Fitting a minibinder to a basic surface of cytochrome c

Lysine and arginine pose a double problem for a binder: their tips are positively charged and well solvated, while their stems are flexible and largely nonpolar. The site considered here, on a cytochrome c from Flavobacteriaceae, was crowded with both, and a few hydrophobic residues lay among them. The binder was a helical protein of 92 residues.

Target sequence: MDRGSKLYRKNCVVCHGKNGTGKGKRIPPLAQSDYLLNNIDKSIRGIKYGLKGEIMVNGVTYDKVMKPSGLTDPEITDIMNFILNSWDNTTETLITVETVKKVIKQ

Starting binder sequence: SIQNDRLLSRFQRLLAGKISSKLPDAFNDWVERNYSPSFSFDELVSKIFDFMASPSFRNLVISLLGSEDEAFDFAGNLADEFDLIAQDIDNQ

A model of the two together, with the target as the first chain:
């Protein structure tokens, strides 16, 4: 959590906001995101390799390109666990480094 | 486009009001290297978020403030202010 919190502030907060609420119609929220919570593997892939194309988050369509983060698998693990357990996201699942390693570029 | 010109100008002024003239200078250098007149407004907004998130901008802010925690907080607040500018221009 402490490692993930600092990594989030360093790498994600400019775009997704301190409270994970995103930026209007351009950048989707992470807080209470049905896309994030239902698509953990795709979310990891987005952080690892980037994301482009349309996605729907809580009924709103976003088409923003997200660049690859440049983060290591342990750092992505820590960030994902912070996100999944922040802002009343109600997950009891902890992501492992092995889960992150298994996500490959498509 | 007129929206792109307004965005560049207002973000430059936002930076100029902050902690150091090195911030608008860094942005001007970034614009020279990265801006294309062919960018849509949404593309330009996205690219400016990328600028604020870049390692080079982060390291500059850290050097100016002397603290990673302050720099990350500054960058987040700056991005929020930039978003309000972008929304304002988009609504005109």
């Amino acid at each position: 959590m402490d490692r993930g919190s600092k990594l989030y502030r360093k790498n994600c907060v400019v775009c997704h906001g301190k409270n994970g609420t995103g930026k209007g119609k351009r950048i989707p929220p992470l807080a209470q995101s049905d896309y994030l919570l239902n698509n953990i593997d795709k979310s990891i892939r987005g952080i690892k390799y980037g994301l482009k194309g349309e996605i729907m988050v809580n009924g709103v369509t976003y088409d923003k390109v997200m660049k690859p983060s440049g983060l290591t698998d342990p750092e992505i693990t820590d960030i994902m666990n912070f996100i999944l357990n922040s802002w009343d996201n109600t997950t009891e699942t902890l992501i492992t480094v092995e889960t992150v390693k298994k996500v490959i570029k498509q | 486009s007129i929206q792109n010109d307004r965005l560049l100008s207002r973000f430059q002024r936002l930076l100029a009001g902050k902690i150091s003239s090195k911030l608008p200078d860094a942005f001007n250098d970034w614009v020279e290297r990265n801006y294309s007149p062919s960018f849509s407004f949404d593309e330009l907004v996205s690219k400016i978020f990328d600028f604020m998130a870049s390692p080079s901008f982060r390291n500059l802010v850290i050097s100016l403030l002397g603290s990673e925690d302050e720099a990350f907080d500054f960058a987040g607040n700056l991005a929020d202010e930039f978003d309000l500018i972008a929304q304002d221009i988009d609504n005109q």

All structures and effects on binding below were computed, and none has been tested by experiment.

In the starting model, binder helices 3 and 5 made most of the contacts. They faced a helical stretch of the target carrying Lys6, Arg9, Lys10 and Val14, and loops carrying Lys23, Arg26, Ile27, Lys64 and Lys67. Each mutant was built on the best design so far and compared with it.

The first substitution, D83Y, replaced a helix 5 aspartate that lay against the target's Lys23. The mutant was predicted to be an equivalent binder and was not kept. The tyrosine hydrogen-bonded to the backbone of Lys23 and rested against Lys23, Gly24 and Arg26. These added contacts may only have made up for the loss of a negative charge beside a basic loop.

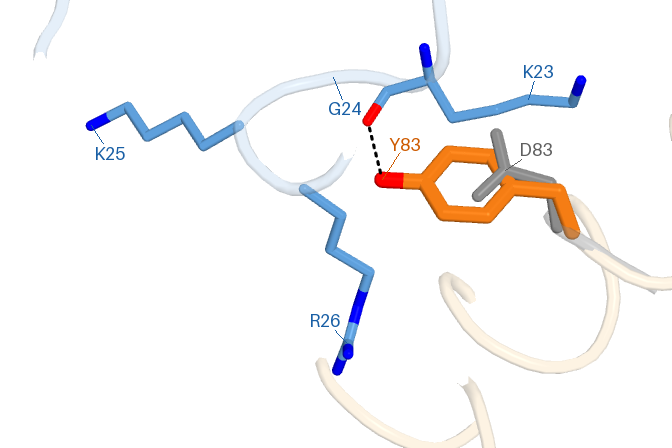
D83Y beside target residues Lys23, Gly24, Lys25 and Arg26, with the old side chain in gray, the new one in orange and the target's residues in blue. These views use one predicted model apiece and draw its polar contacts as dashes; the text goes by what most predictions agree on, which may be fewer bonds.

E68I removed a helix 5 glutamate that formed a salt bridge with the target's Lys6. The predicted grip on the target loosened greatly. The isoleucine found no lasting partner, and the binder's Phe72 also lost touch with Lys6. The salt bridge had probably helped hold that flexible lysine against the aromatic ring.

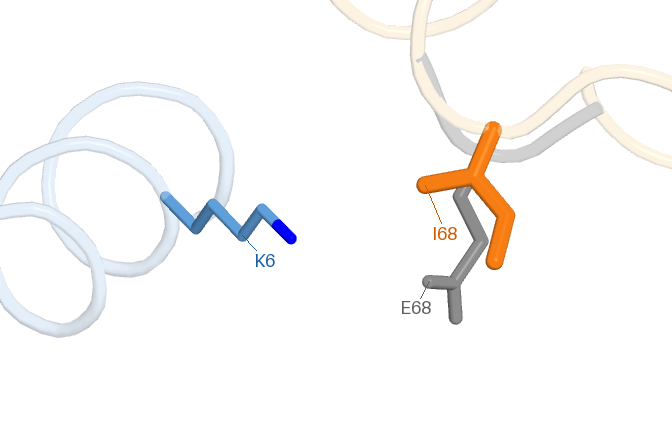
E68I with the target's Lys6.

V45N/D80K changed a helix 3 valine resting on the target's Arg26 and a helix 5 aspartate paired with its Lys23. Modelled binding deteriorated sharply. Asn45 still lay against Arg26, but Lys80 hardly reached Lys23. Arg26 traded its salt bridge with the binder's Asp42 for one with Asp83, and the binder's Phe72 left Lys6. Charge reversal beside a lysine was a plausible cause, although neither substitution was tried alone.

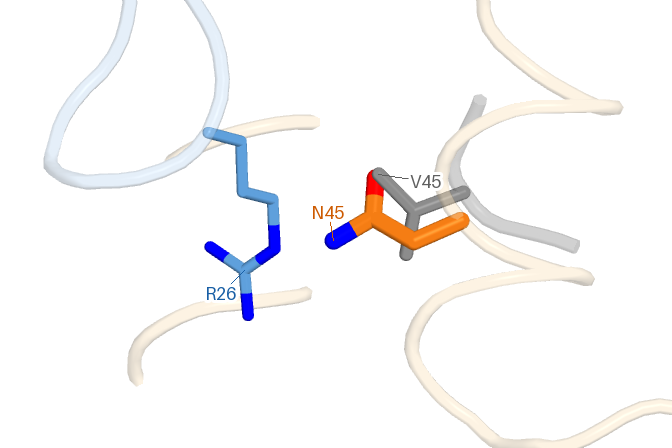
V45N with the target's Arg26.

A53V enlarged a helix 3 alanine that sat against the target's Val14. This mutant was predicted to be a much weaker binder. The valine kept that contact, but the hydrogen bond from the binder's Ser46 to the target's Lys64 disappeared. A branched side chain may have been too bulky here and shifted the helix.

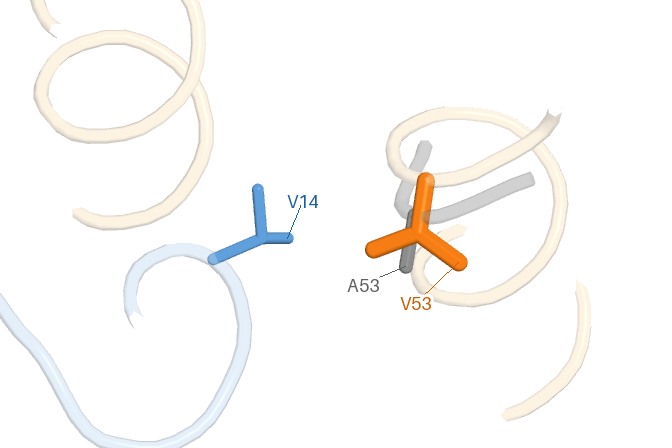
A53V with the target's Val14.

A86V made the same exchange in helix 5, at an alanine that only grazed the target's Arg26. The predicted grip tightened, and this mutant became the best design so far. Valine also did no more than graze Arg26, so the contacts did not explain the gain.

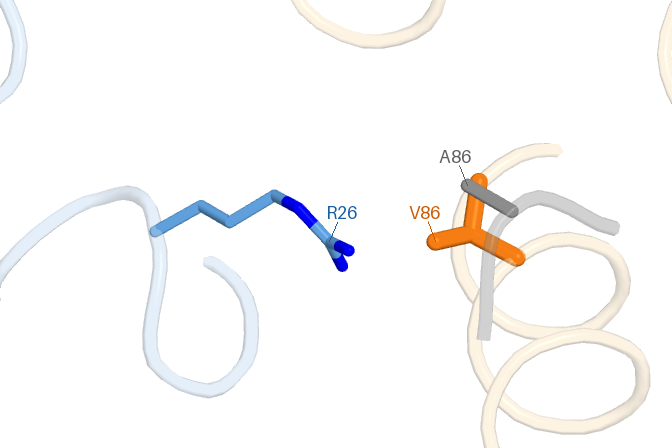
A86V with the target's Arg26.

S46N altered a helix 3 serine that, with Val86 in place, no longer held a steady contact with the target. Computed binding remained comparable, and the serine stayed. The asparagine leaned on the target's Lys64, which also gained a salt bridge with the binder's Asp50. Such exposed contacts were perhaps worth little more than the water they displaced.

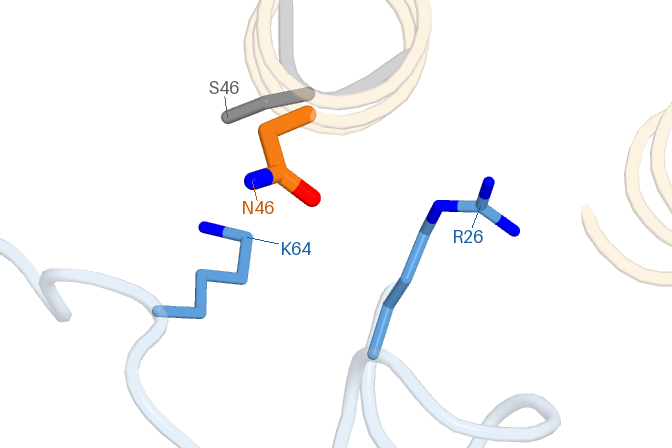
S46N with the target's Arg26 and Lys64.

N77D/D83Y combined two substitutions in helix 5, where Asn77 had no regular partner and Asp83 lay against the target's Lys23. The mutant was predicted to be a stronger binder and became the best design so far, carrying both substitutions along with A86V. Asp77 formed a salt bridge with the target's Lys18, and the binder's Asp73 settled against the same lysine. Tyr83 made the contacts seen earlier and added a hydrogen bond to Arg26. Since D83Y alone had been neutral, the pairing with Lys18 was an attractive explanation. However, N77D was never tried alone and Val86 was now present, so the credit could not be divided.

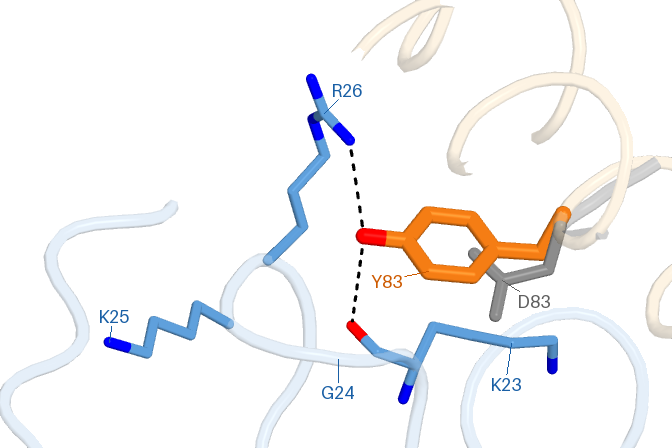
D83Y, from the double mutant, with the target's Lys23, Gly24, Lys25 and Arg26.

D73Y replaced the helix 5 aspartate that now engaged the target's Lys18 through packing, a salt bridge and a backbone hydrogen bond. The modelled grip loosened. The tyrosine lay against the target's Arg9 instead, and the binder's Glu68 no longer packed against Lys6. An aromatic contact with Arg9 apparently could not repay the lost hold on Lys18.

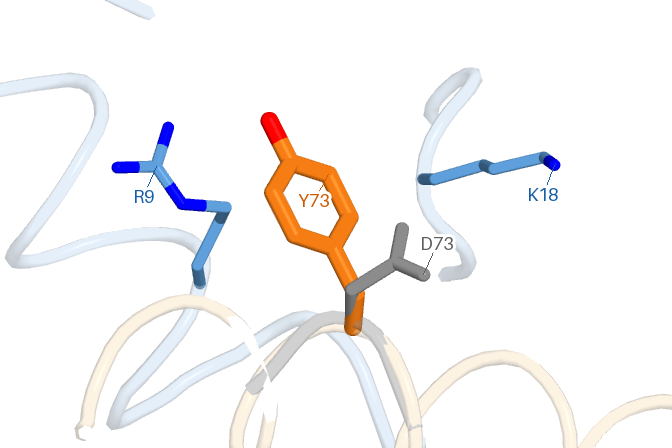
D73Y with the target's Arg9 and Lys18.

R58Q neutralized a helix 4 arginine that touched the target's Lys10, bringing two positive charges close together. Predicted binding remained comparable, and the substitution was not adopted. The glutamine hydrogen-bonded to the backbone of Lys10. Elsewhere, the binder's Asp42 paired with the target's Lys64 and its Phe49 reached Cys15, but its Lys47 came near the target's Lys67. Relief of one repulsion may have been offset by another, or the original repulsion may have been mild.

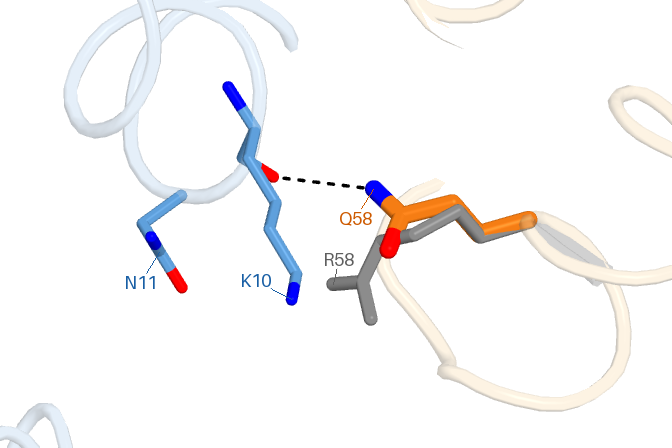
R58Q with the target's Lys10 and Asn11.

A79E put a carboxylate in place of a helix 5 alanine that rested on the target's Val14. The mutant was expected to be a far weaker binder. No reliable bound arrangement emerged, so its contacts could not be read. The likely problem was a larger, charged group forced against a nonpolar patch, a poor match even on a positive target.

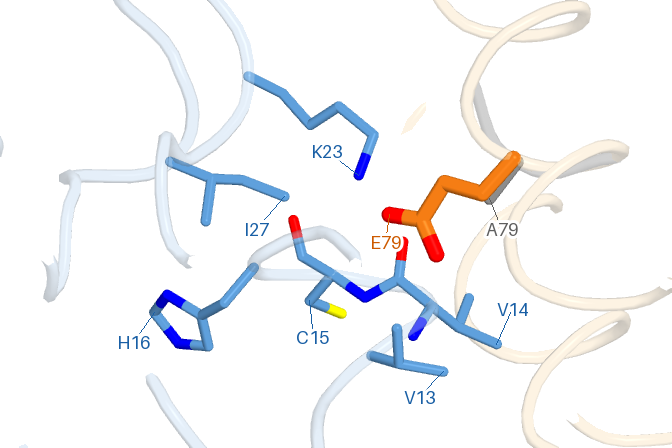
A79E laid onto the earlier design's pose, with the target's Val13, Val14, Cys15, His16, Lys23 and Ile27.

V86I added one carbon to the valine at the fringe of the target's Arg26. The predicted grip loosened greatly. Isoleucine made just as little contact, but the binder's Tyr83 lost both its packing and its hydrogen bond with Arg26. The larger side chain may have disturbed the meeting of tyrosine and arginine.

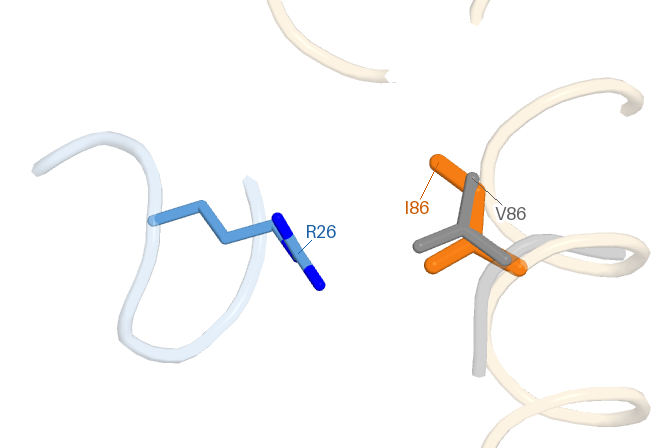
V86I with the target's Arg26.

V86A returned the same valine, lightly touching Arg26, to the original alanine. Computed binding deteriorated sharply. Alanine had no steady target contact, and Tyr83 again lost its hydrogen bond to Arg26, although the binder's Asp42 gained a salt bridge with the target's Lys64. With both larger and smaller residues disfavored, valine seemed to be the right size to support the local geometry. Support of Tyr83 could not be its whole role, because valine had helped before the tyrosine arrived.

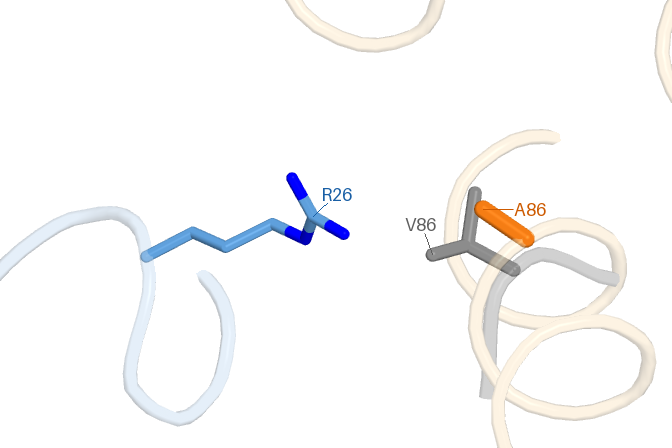
V86A with the target's Arg26.

F49K/V86N replaced that valine together with a helix 3 phenylalanine spanning the target's Val14, Lys23 and Ile27. The mutant was predicted to be a much weaker binder, and modelling gave no trustworthy placement on the target. Lysine would have brought a positive charge to a nonpolar patch bordered by Lys23. Position 86 was already sensitive, however, so either substitution could have done the damage.

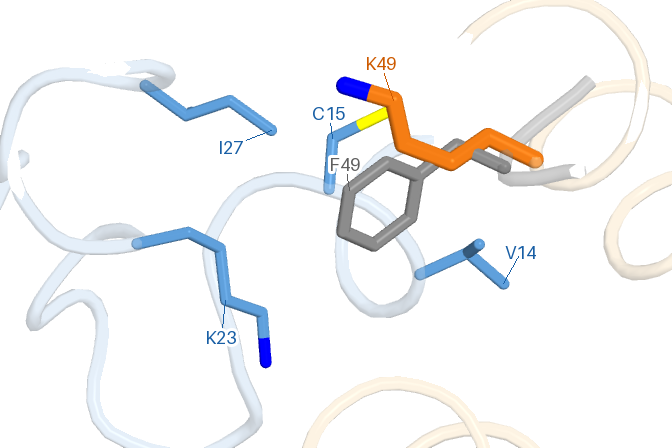
F49K with the target's Val14, Cys15, Lys23 and Ile27.

R58Q/S67D again replaced the arginine beside the target's Lys10, and also changed a binder loop serine with no lasting target contact. The modelled grip neither tightened nor loosened, and neither substitution was kept. Gln58 repeated its hydrogen bond to the Lys10 backbone, while Asp67 found no partner. Extra negative charge seemed to offer little without a basic residue to pair with.

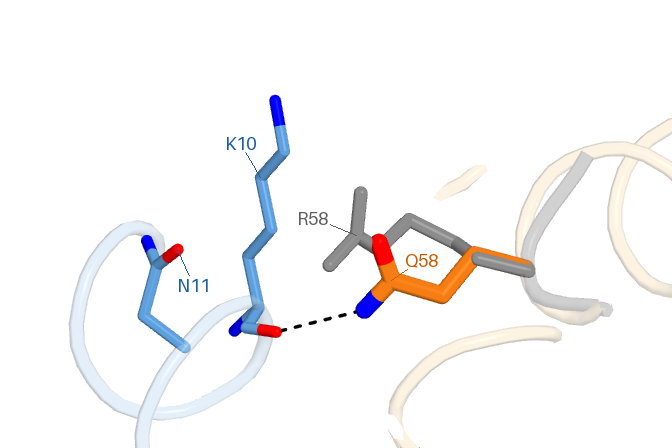
R58Q, from the double mutant, with the target's Lys10 and Asn11.

F41W enlarged a helix 3 phenylalanine that only brushed the target's Arg26. Predicted binding deteriorated. Tryptophan made the same marginal contact, so the interface offered no clear explanation. Its bulk may have fitted poorly within the binder itself.

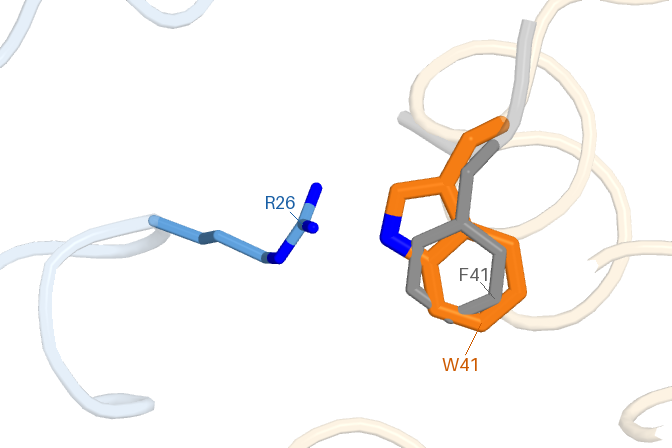
F41W with the target's Arg26.

M52F/A79Y placed aromatic rings at a helix 3 methionine and a helix 5 alanine, both of which touched the target's Val14. The mutant was expected to be a far weaker binder, and its position on the target could not be modelled with confidence. Crowding around Val14 was a reasonable inference, consistent with A53V and A79E, but the two substitutions could not be judged separately.

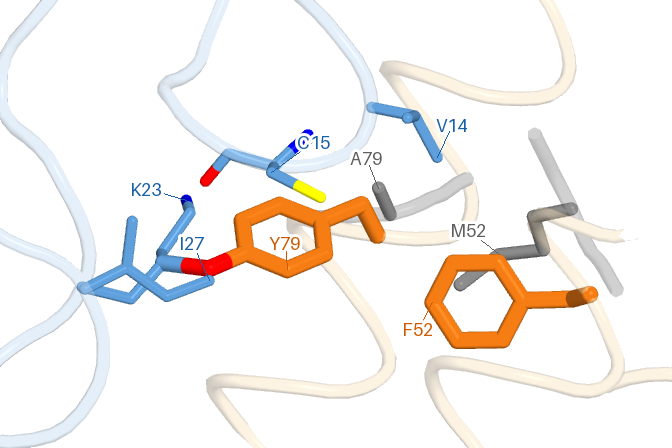
M52F/A79Y with the target's Val14, Cys15, Lys23 and Ile27.

F49N/G76S changed the phenylalanine covering the target's Val14, Lys23 and Ile27, and a helix 5 glycine that skimmed its Val13 and Lys18. The predicted grip loosened. Asn49 made only glancing contact with Val14 and Cys15, while Ser76 settled against Val13. The binder's Asp69 and Asp73 gained polar contacts with the target's Arg9, but Asp73 lost its packing on Lys18, Asp77 its salt bridge with Lys18, and Glu68 its packing on Lys6. Both the loss of hydrophobic cover and the rearrangement along helix 5 could have contributed.

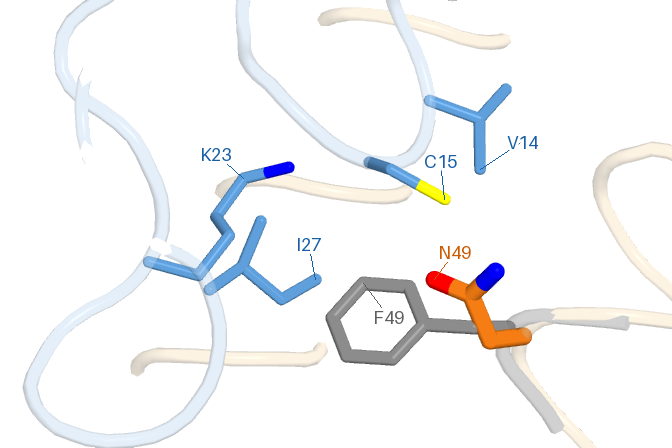
F49N with the target's Val14, Cys15, Lys23 and Ile27.

F72Y/A75V altered two helix 5 residues, a phenylalanine lying against the target's Lys6, Arg9 and Lys10 and an alanine just touching its Val14. Computed binding deteriorated. Both new side chains kept the same partners, so the contacts did not account for the loss. The added hydroxyl or the added bulk near Val14 might have been responsible.

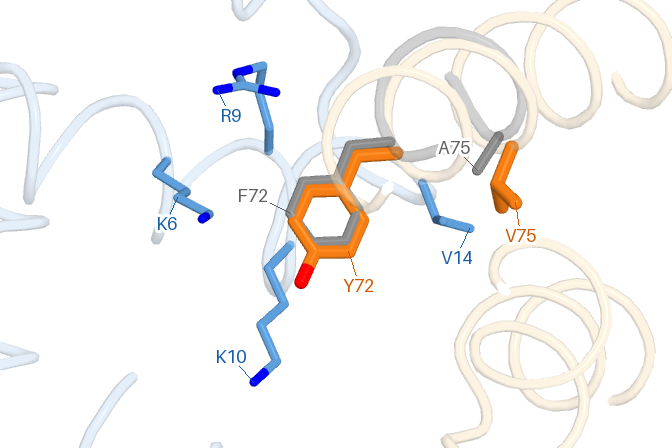
F72Y/A75V with the target's Lys6, Arg9, Lys10 and Val14.

F41L put a smaller, aliphatic residue in place of the phenylalanine that brushed the target's Arg26. The mutant was predicted to be an equivalent binder and was not kept. Leucine was just as peripheral to the interface. Taken with F41W, this suggested that the position needed no aromatic ring but tolerated extra bulk poorly.

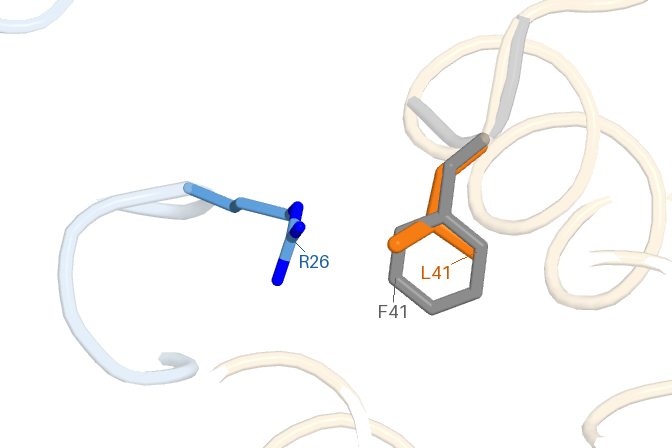
F41L with the target's Arg26.

The best design overall was therefore N77D/D83Y/A86V. It had a confidently modelled interface and was predicted to bind far better than the starting design.

Final binder sequence: SIQNDRLLSRFQRLLAGKISSKLPDAFNDWVERNYSPSFSFDELVSKIFDFMASPSFRNLVISLLGSEDEAFDFAGDLADEFYLIVQDIDNQ

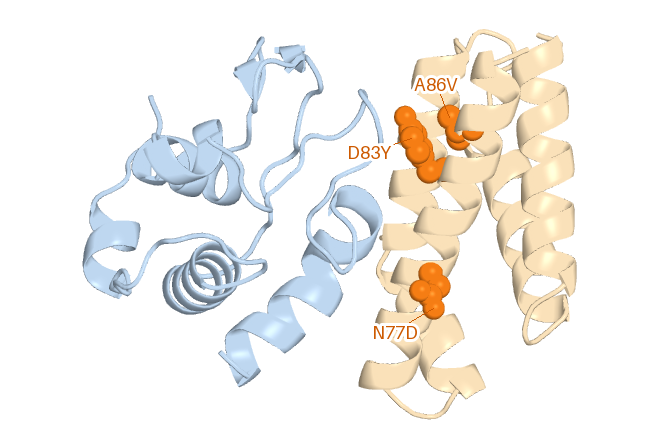
The final complex, with the target in pale blue, the binder in pale orange and the substituted side chains at positions 77, 83 and 86 as orange spheres.

For this target, the predictions favored a close-fitting nonpolar center surrounded by well-placed acids. The binder's Phe49, Met52, Ala53 and Ala79 covered the target's Val14, with the two alanines best left small and Phe49 also reaching Lys23 and Ile27. Around them, the binder's Glu68 paired with the target's Lys6, Asp69 with Arg9, Asp73 and Asp77 with Lys18, Asp80 with Lys23, Asp42 and Asp90 with Arg26, and Asp50 with Lys67. Among these acids, single substitutions directly supported Glu68 and Asp73. The binder's Phe72 and Tyr83 laid aromatic rings against basic side chains, and position 86 preferred valine to either alanine or isoleucine despite its slight contact.

The predictions were indifferent to asparagine at binder position 46, glutamine at 58, leucine at 41 and an unpaired acid at 67. They argued against adding bulk or charge around the target's Val14, enlarging position 41 or 86 further, and giving up the acids that held the target's lysines.